Engineer: A lysine on one of the target's loops sits among the nanobody's aspartates. The target is a SiaC family regulatory phosphoprotein domain-containing protein from a Crocinitomicaceae bacterium.

Target sequence: MLEHFTHKGDVKSPNIILDPAGVMEFQGRSLPENAKEIFTPVFEWMNKYSENPAQTTDINFKLEYFNTTSSKMIFEVLKIAESLIKDGHKVNLNWHYEREDPDLKDEGVLISSNLDVELNFVEIDEFDFDHF

Starting nanobody: DVQLVESGGGLVQAGGSLGLSCAASGTISNALLYGWYRQAPGKQREMVATSFSHGRTFYADSAKGRFTISRDNAKNTVYLQMNSLKPEDTAVYYCNYDVVGEDFDVEDYWGQGTQVTVSS

In silico complex, binder last:
């Protein structure tokens, strides 16, 4: 049985919540020196999830800043999502960005440009995180 | 490369105040964030204060209301004003910058630390 996964974020690392019911959240900022260390358990969880996924998978990116190593990790998350889509599962990829930060939207376009996925861009006024 | 040099540490009595400075060498016109961390003996390094260049500032719960982070952009210097100091604040304090580099990657810089000792 696949269990709920959490990683508690801080000022430089994202809050991550992965629910076997098909809701996945990446929140805050991702500026760690070693993003792979944070994301490797995420990839392991998502690969196991992919063996018996929920009918609909909603992946929410709510990241106001991220570094290049984190963008590579986000690309790997999108590759797993692409695999789910190609297997015939419904996946919603929701990329949140602030109205005043169109560069963040452009980063989403760039990261996904070599994948057969479509991001749903969600414009917001301001990120509001209860913690970091 | 950016070199960070902390100063202002020392011995202070409980209830006292201390100001830390962190001077950065080289050009830091493109800093993303700056901050202060501390490490007490036998404990993990912990965030004390972090400020993003676009205004958002975070403090650890243990520092809120007592510590104030600030920056002089012209001098490439970051400050930490510490008031109402407690023995629990005893630690080596490190300054930190994250900087957007030439290829738009984010680079993480740390000082070598300055000792703060608060006597009871």
């Amino acid at each position: 049985m696949l269990e709920h996964f959490t990683h508690k974020g801080d000022v430089k690392s994202p809050n991550i919540i992965l629910d076997p019911a098909g809701v996945m959240e990446f929140q805050g900022r991702s500026l760690p020196e070693n993003a792979k260390e944070i994301f490797t358990p995420v990839f392991e969880w998502m690969n196991k999830y992919s063996e018996n996924p929920a009918q609909t998978t909603d992946i929410n990116f709510k990241l106001e800043y991220f570094n290049t190593t984190s963008s590579k990790m986000i690309f790997e998350v999108l590759k797993i999502a692409e695999s789910l889509i190609k297997d015939g599962h419904k996946v919603n990829l929701n990329w949140h960005y602030e109205r005043e930060d169109p560069d963040l939207k452009d980063e989403g376009v760039l990261i996904s440009s070599n994948l057969d996925v479509e991001l749903n861009f969600v414009e917001i006024d301001e990120f509001d995180f209860d913690h970091f | 490369d950016v070199q960070l040099v902390e100063s202002g540490g020392g011995l202070v009595q409980a209830g006292g105040s201390l100001g830390l400075s962190c001077a950065a060498s080289g050009t830091i016109s493109n800093a993303l964030l700056y901050g202060w961390y501390r490490q007490a003996p036998g404990k993990q390094r912990e965030m004390v204060a972090t400020s993003f260049s676009h205004g958002r500032t975070f403090y650890a719960d243990s520092a809120k209301g007592r510590f104030t982070i600030s920056r002089d952009n012209a001098k490439n210097t970051v400050y930490l004003q510490m008031n109402s100091l407690k023995p629990e604040d005893t630690a080596v304090y490190y300054c930190n910058y994250d900087v957007v580099g030439e290829d738009f990657d984010v680079e993480d810089y740390w000082g070598q630390g300055t000792q703060v000792t608060v006597s009871s």

Analyst: That is the target's Lys12. Numbering is sequential along each chain, with no antibody scheme. Every structure here, and every call on whether binding rises, falls or holds, is computed rather than measured.

Engineer: The binder's Thr50, in CDR2, grazes target Val11. What happens to binding in the Thr50Trp variant?

Analyst: It likely goes down. No reliable pose emerges, perhaps because the indole is too bulky here. The starting design remains the incumbent, our best so far.

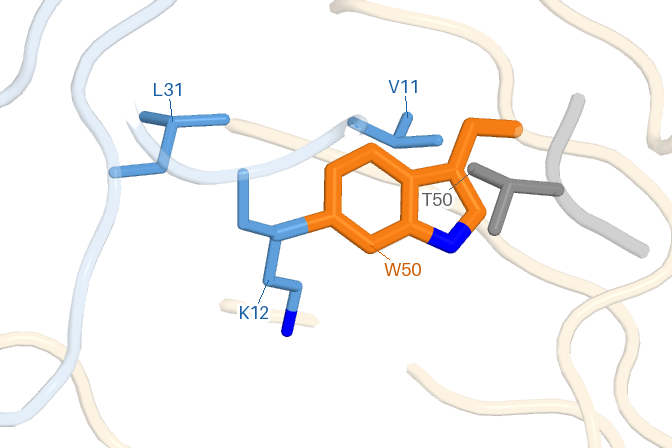
Thr50Trp near target Val11, Lys12 and Leu31, with the old side chain gray, the new one orange and target residues blue. The close-ups each come from a single predicted structure, whose polar contacts are dashed; the text follows the consensus of the predictions, so the two can differ.

Engineer: Phe104, in CDR3, just brushes target Thr68. Is this binder improved by Phe104Leu?

Analyst: It appears so, and the swap is kept. Leucine touches Thr68 just as lightly, so the contacts don't explain the gain.

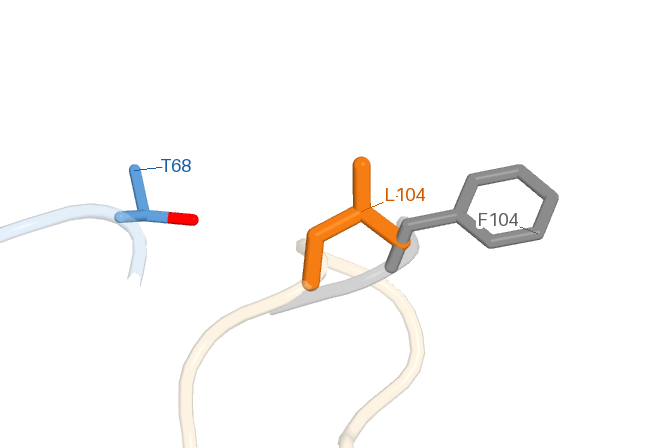
Phe104Leu beside target Thr68.

Engineer: CDR3's Asp98 forms a salt bridge with target Lys12. Would Asp98Ser disrupt binding?

Analyst: Yes, predicted binding weakens, and the pose becomes uncertain. This incumbent may depend on a charge pairing that serine cannot supply, so aspartate stays.

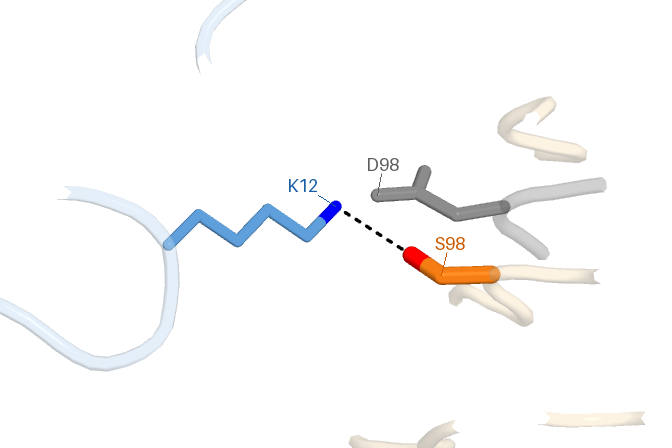
Asp98Ser beside target Lys12.

Engineer: In CDR2, His54 hydrogen-bonds and packs with target Tyr65, while Arg56 pairs with target Glu64 and Glu126, near the like-charged Arg29. Leu104 skims target Thr68. Taking His54Asn, Arg56Leu and Leu104Gly together, is binding tighter, looser or the same?

Analyst: Much looser, by prediction, with no dependable pose, so all are dropped. Losing arginine's salt bridges could matter, but this round isolates no swap.

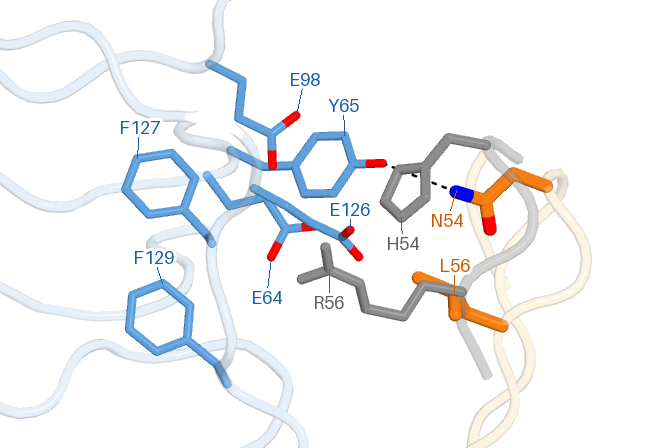
Arg56Leu and His54Asn near target Glu64, Tyr65, Glu98 and Glu126.

Engineer: CDR1's Leu33 rests against target Lys12, Asp98 pairs with that lysine, and His54 bonds to target Tyr65. Say what Leu33Ile, His54Phe and Asp98Glu do to the interaction.

Analyst: They are expected to loosen it greatly, and the incumbent stands. No trustworthy pose remains. Phenylalanine lacks histidine's hydrogen bonding, and the other swaps alter shape or reach, but blame can't be assigned.

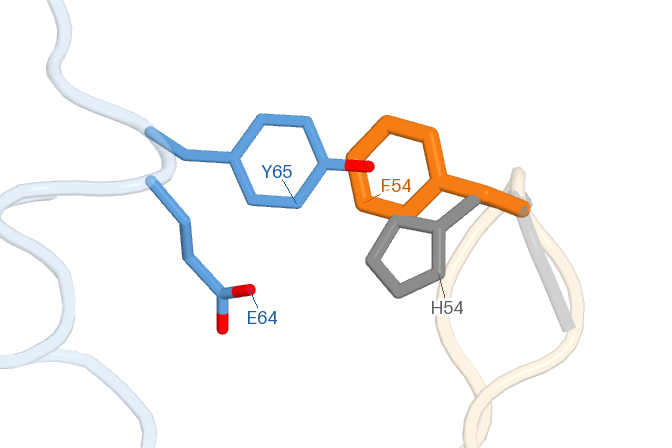
His54Phe laid onto the earlier design's pose, near target Glu64 and Tyr65.

Engineer: Val100, in CDR3, has no lasting contact with the target. What happens to binding with Val100Glu?

Analyst: It likely goes up, making this the incumbent. Glutamate hydrogen-bonds to target Thr68, both side chain and backbone, plausibly anchoring CDR3 to that helix. Binder Leu104 now engages target Thr68 and Thr69, and binder Phe52 reaches target Leu31, though some packing on target Tyr65 and Asn67 goes.

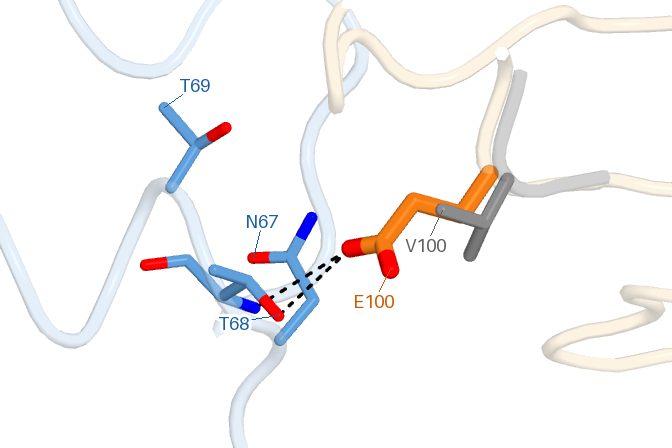
Val100Glu near target Asn67, Thr68 and Thr69, with the old binder laid onto the new pose.

Engineer: CDR2's Ser53 hydrogen-bonds to target Tyr65. Does Ser53Thr improve the binder?

Analyst: It appears not; little changes, and serine stays. Threonine makes no stable contact, and binder Arg56 loses a salt bridge to target Glu98, which suggests neither link is essential.

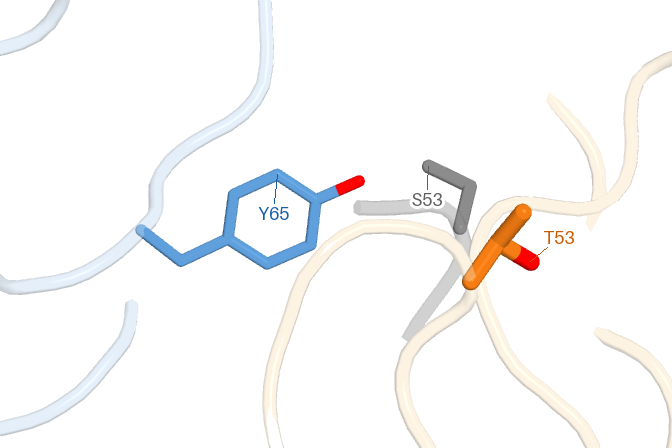
Ser53Thr beside target Tyr65.

Engineer: Back to Glu100 and its hydrogen bonds with target Thr68. Would Glu100Gln disrupt binding?

Analyst: Yes, modelled binding drops, so glutamate stays. Glutamine finds no steady partner, the pose shifts, and binder Leu32 and Phe52 leave target Leu31. With size nearly unchanged, the carboxylate is probably what matters, being the stronger hydrogen-bond acceptor.

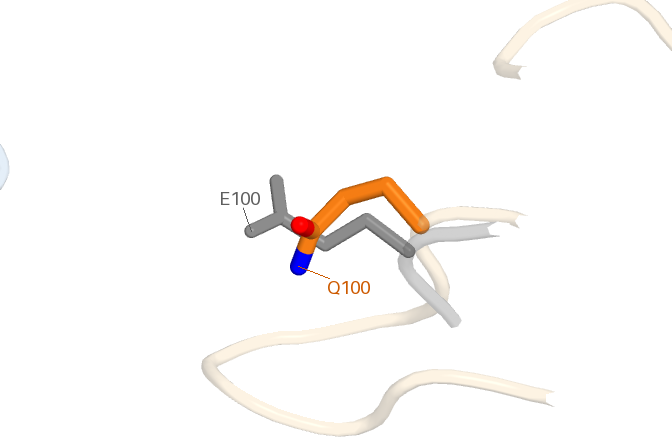
Glu100Gln, with the old binder laid onto the new pose and no target residue close enough to draw.

Engineer: Val106, in CDR3, lies against target Pro32 and Glu33. What is the verdict on Val106Gln?

Analyst: Looser in the prediction, so valine stays. Glutamine touches target Leu31 and hydrogen-bonds to its backbone and to target Asn67, but gives up valine's packing. A compact nonpolar group seems to suit this loop better.

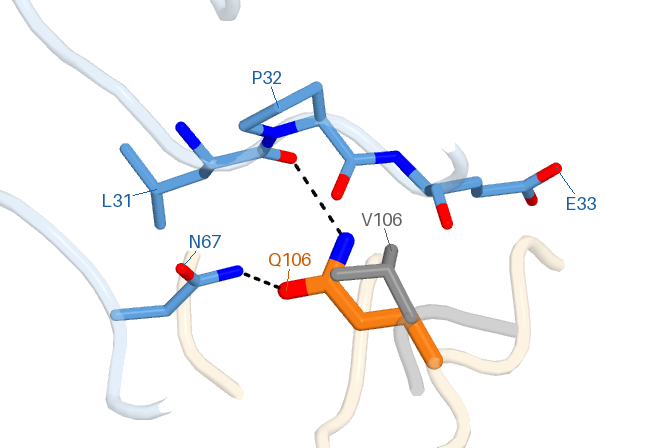
Val106Gln among target Leu31, Pro32, Glu33 and Asn67.

Engineer: CDR2's Phe58 leans on target Val11 and Arg29. Say what Phe58Ile does to the interaction.

Analyst: It is predicted to tighten it, and isoleucine carries forward. The smaller side chain keeps only the Arg29 contact, so the contacts offer no clear reason.

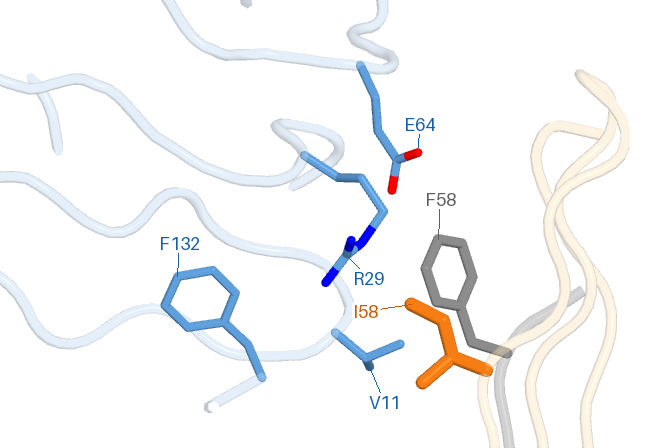
Phe58Ile near target Val11, Arg29, Glu64 and Phe132.

Engineer: Thr50 now nestles against target Val11, and Val106 against target Pro32 and Glu33. What happens with Thr50Arg and Val106Thr together?

Analyst: Binding likely falls sharply, no convincing pose appears, and both are discarded. Arginine may crowd the site, as tryptophan may have, and threonine adds polarity where valine packed. Either could be responsible.

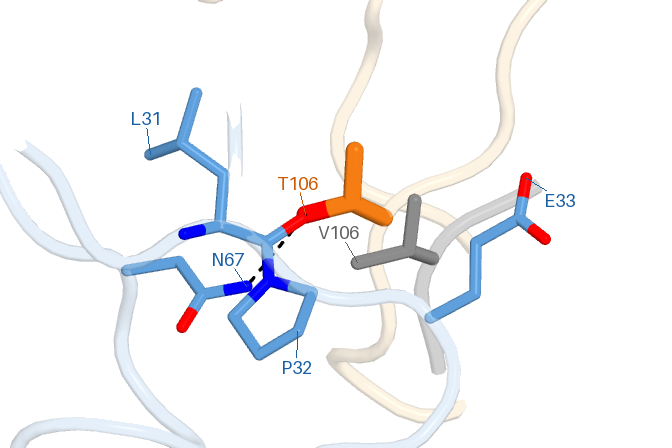
Val106Thr among target Leu31, Pro32, Glu33 and Asn67.

Engineer: Phe52, in CDR2, contacts target Val11, Arg29, Leu31 and Tyr65. Asp98 still pairs with target Lys12. Is the binder improved by Phe52Tyr with Asp98Ser?

Analyst: It appears so, and both join the incumbent. Tyrosine keeps the ring's packing and adds hydrogen bonds to Arg29 and the Val11 backbone, while serine only grazes Lys12. Asp98Ser alone hurt an earlier design, so tyrosine or the intervening swaps may compensate for the lost bridge.

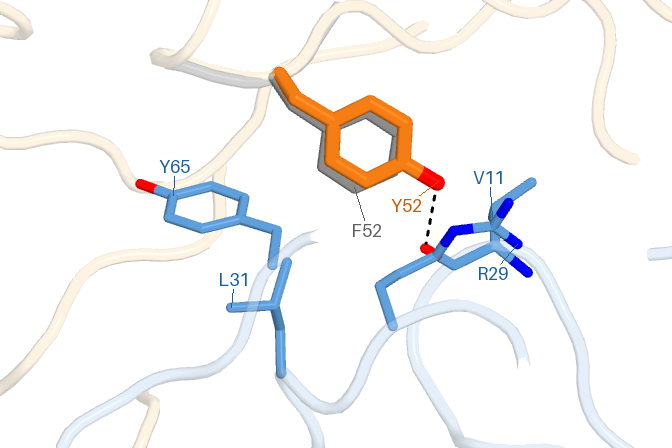
Phe52Tyr among target Val11, Arg29, Leu31 and Tyr65.

Engineer: Tyr52 has those bonds, CDR3's Glu102 has no regular partner, and Leu104 touches target Thr68 while its backbone bonds to target Asn67 and Thr69. Would Tyr52Phe, Glu102Pro and Leu104Gly disrupt binding?

Analyst: No, they enhance predicted binding and are all kept. Phe52 retains the packing without the hydroxyl's bonds, and Pro102 stays clear of the target. Gly104 keeps its backbone bonds and adds one to the Thr69 backbone, while binder Asp105's backbone also bonds to Thr69. Proline and glycine may help the loop settle there, though no swap earns individual credit.

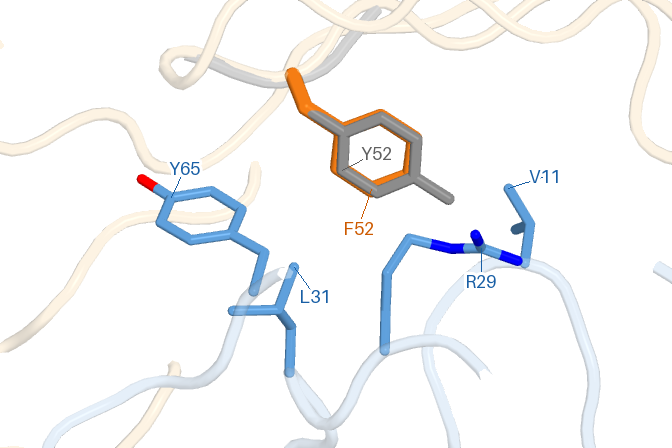
Tyr52Phe among target Val11, Arg29, Leu31 and Tyr65.

Engineer: His54 now hydrogen-bonds to target Glu64 and sits against target Tyr65. CDR3's Glu107 hardly reaches target Glu33. Your verdict on His54Gln with Glu107Asp?

Analyst: About the same, as modelled, so neither is adopted. Glutamine keeps the Tyr65 packing but loses the hydrogen bond, and aspartate lies near the like-charged Glu33. Together those costs seem minor.

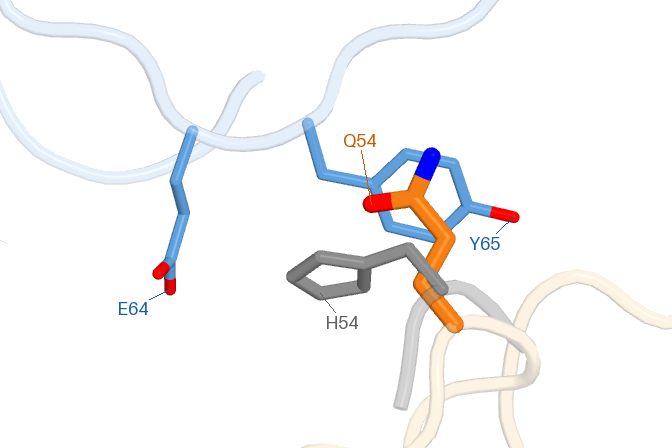
His54Gln beside target Glu64 and Tyr65.

Engineer: Ser53 now only brushes target Tyr65. Say what Ser53Tyr does.

Analyst: Nothing notable; the predicted interaction holds, and serine stays. Tyrosine makes no persistent contact, so, as with threonine, the position seems to contribute little.

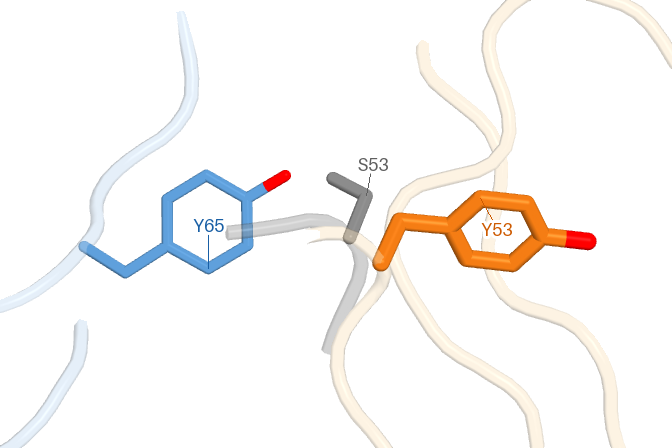
Ser53Tyr near target Tyr65.

Engineer: Leu33 lies along target Lys12, and Phe52 sits among target Val11, Arg29, Leu31 and Tyr65. What happens to binding with Leu33Phe and Phe52Gly?

Analyst: It likely goes down steeply, and the incumbent stands. Gly52 loses its contacts, while Phe33 leaves Lys12 for Arg29, Leu31 and Tyr65. A ring supplied from CDR1 apparently cannot replace the original pair, though the swaps' effects can't be separated.

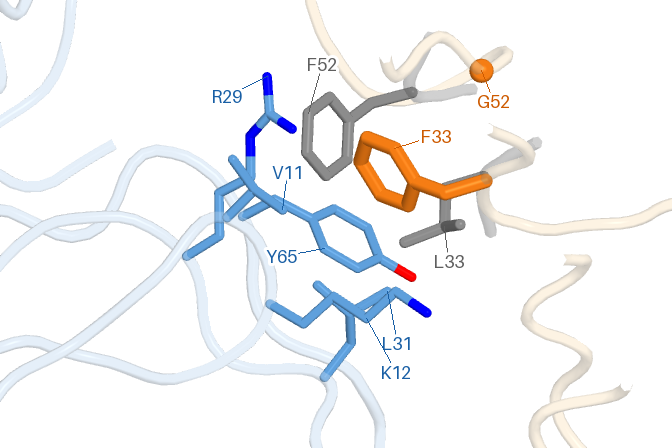
Leu33Phe and Phe52Gly near target Val11, Lys12, Arg29, Leu31 and Tyr65.

Engineer: Which design comes out best overall?

Analyst: The one carrying Phe58Ile, Asp98Ser, Val100Glu, Glu102Pro and Phe104Gly. It is predicted to bind far better than the start, with a confidently modelled interface.

Final nanobody: DVQLVESGGGLVQAGGSLGLSCAASGTISNALLYGWYRQAPGKQREMVATSFSHGRTIYADSAKGRFTISRDNAKNTVYLQMNSLKPEDTAVYYCNYSVEGPDGDVEDYWGQGTQVTVSS

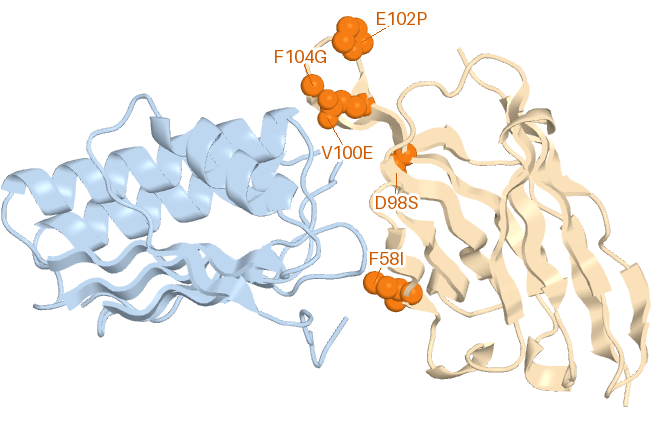
The whole final complex, with the target pale blue, the binder pale orange and side chains that differ from the start as orange spheres.

Engineer: So what does this target want from a binder?

Analyst: The predictions favor an aromatic ring at binder position 52, set among target Val11, Arg29, Leu31 and Tyr65. In CDR3 they favor glutamate at 100 for target Thr68, a backbone at 104 and 105 that bonds to target Thr69, and compact, nonpolar valine at 106 against the target's Leu31 to Glu33 loop.

Binder Leu33, Asn96 and Asp108 hold target Lys12 through packing, hydrogen bonding and charge, while binder His54 and Arg56 meet target Glu64, although none of these is tested alone. Isoleucine is preferred to phenylalanine at 58, and 53 tolerates varied sizes.

The predictions argue against bulk at 50, glutamine at 100 or 106, and trading the ring at 52 for one at 33. Removing the charge at 98 is favored only in company with other changes.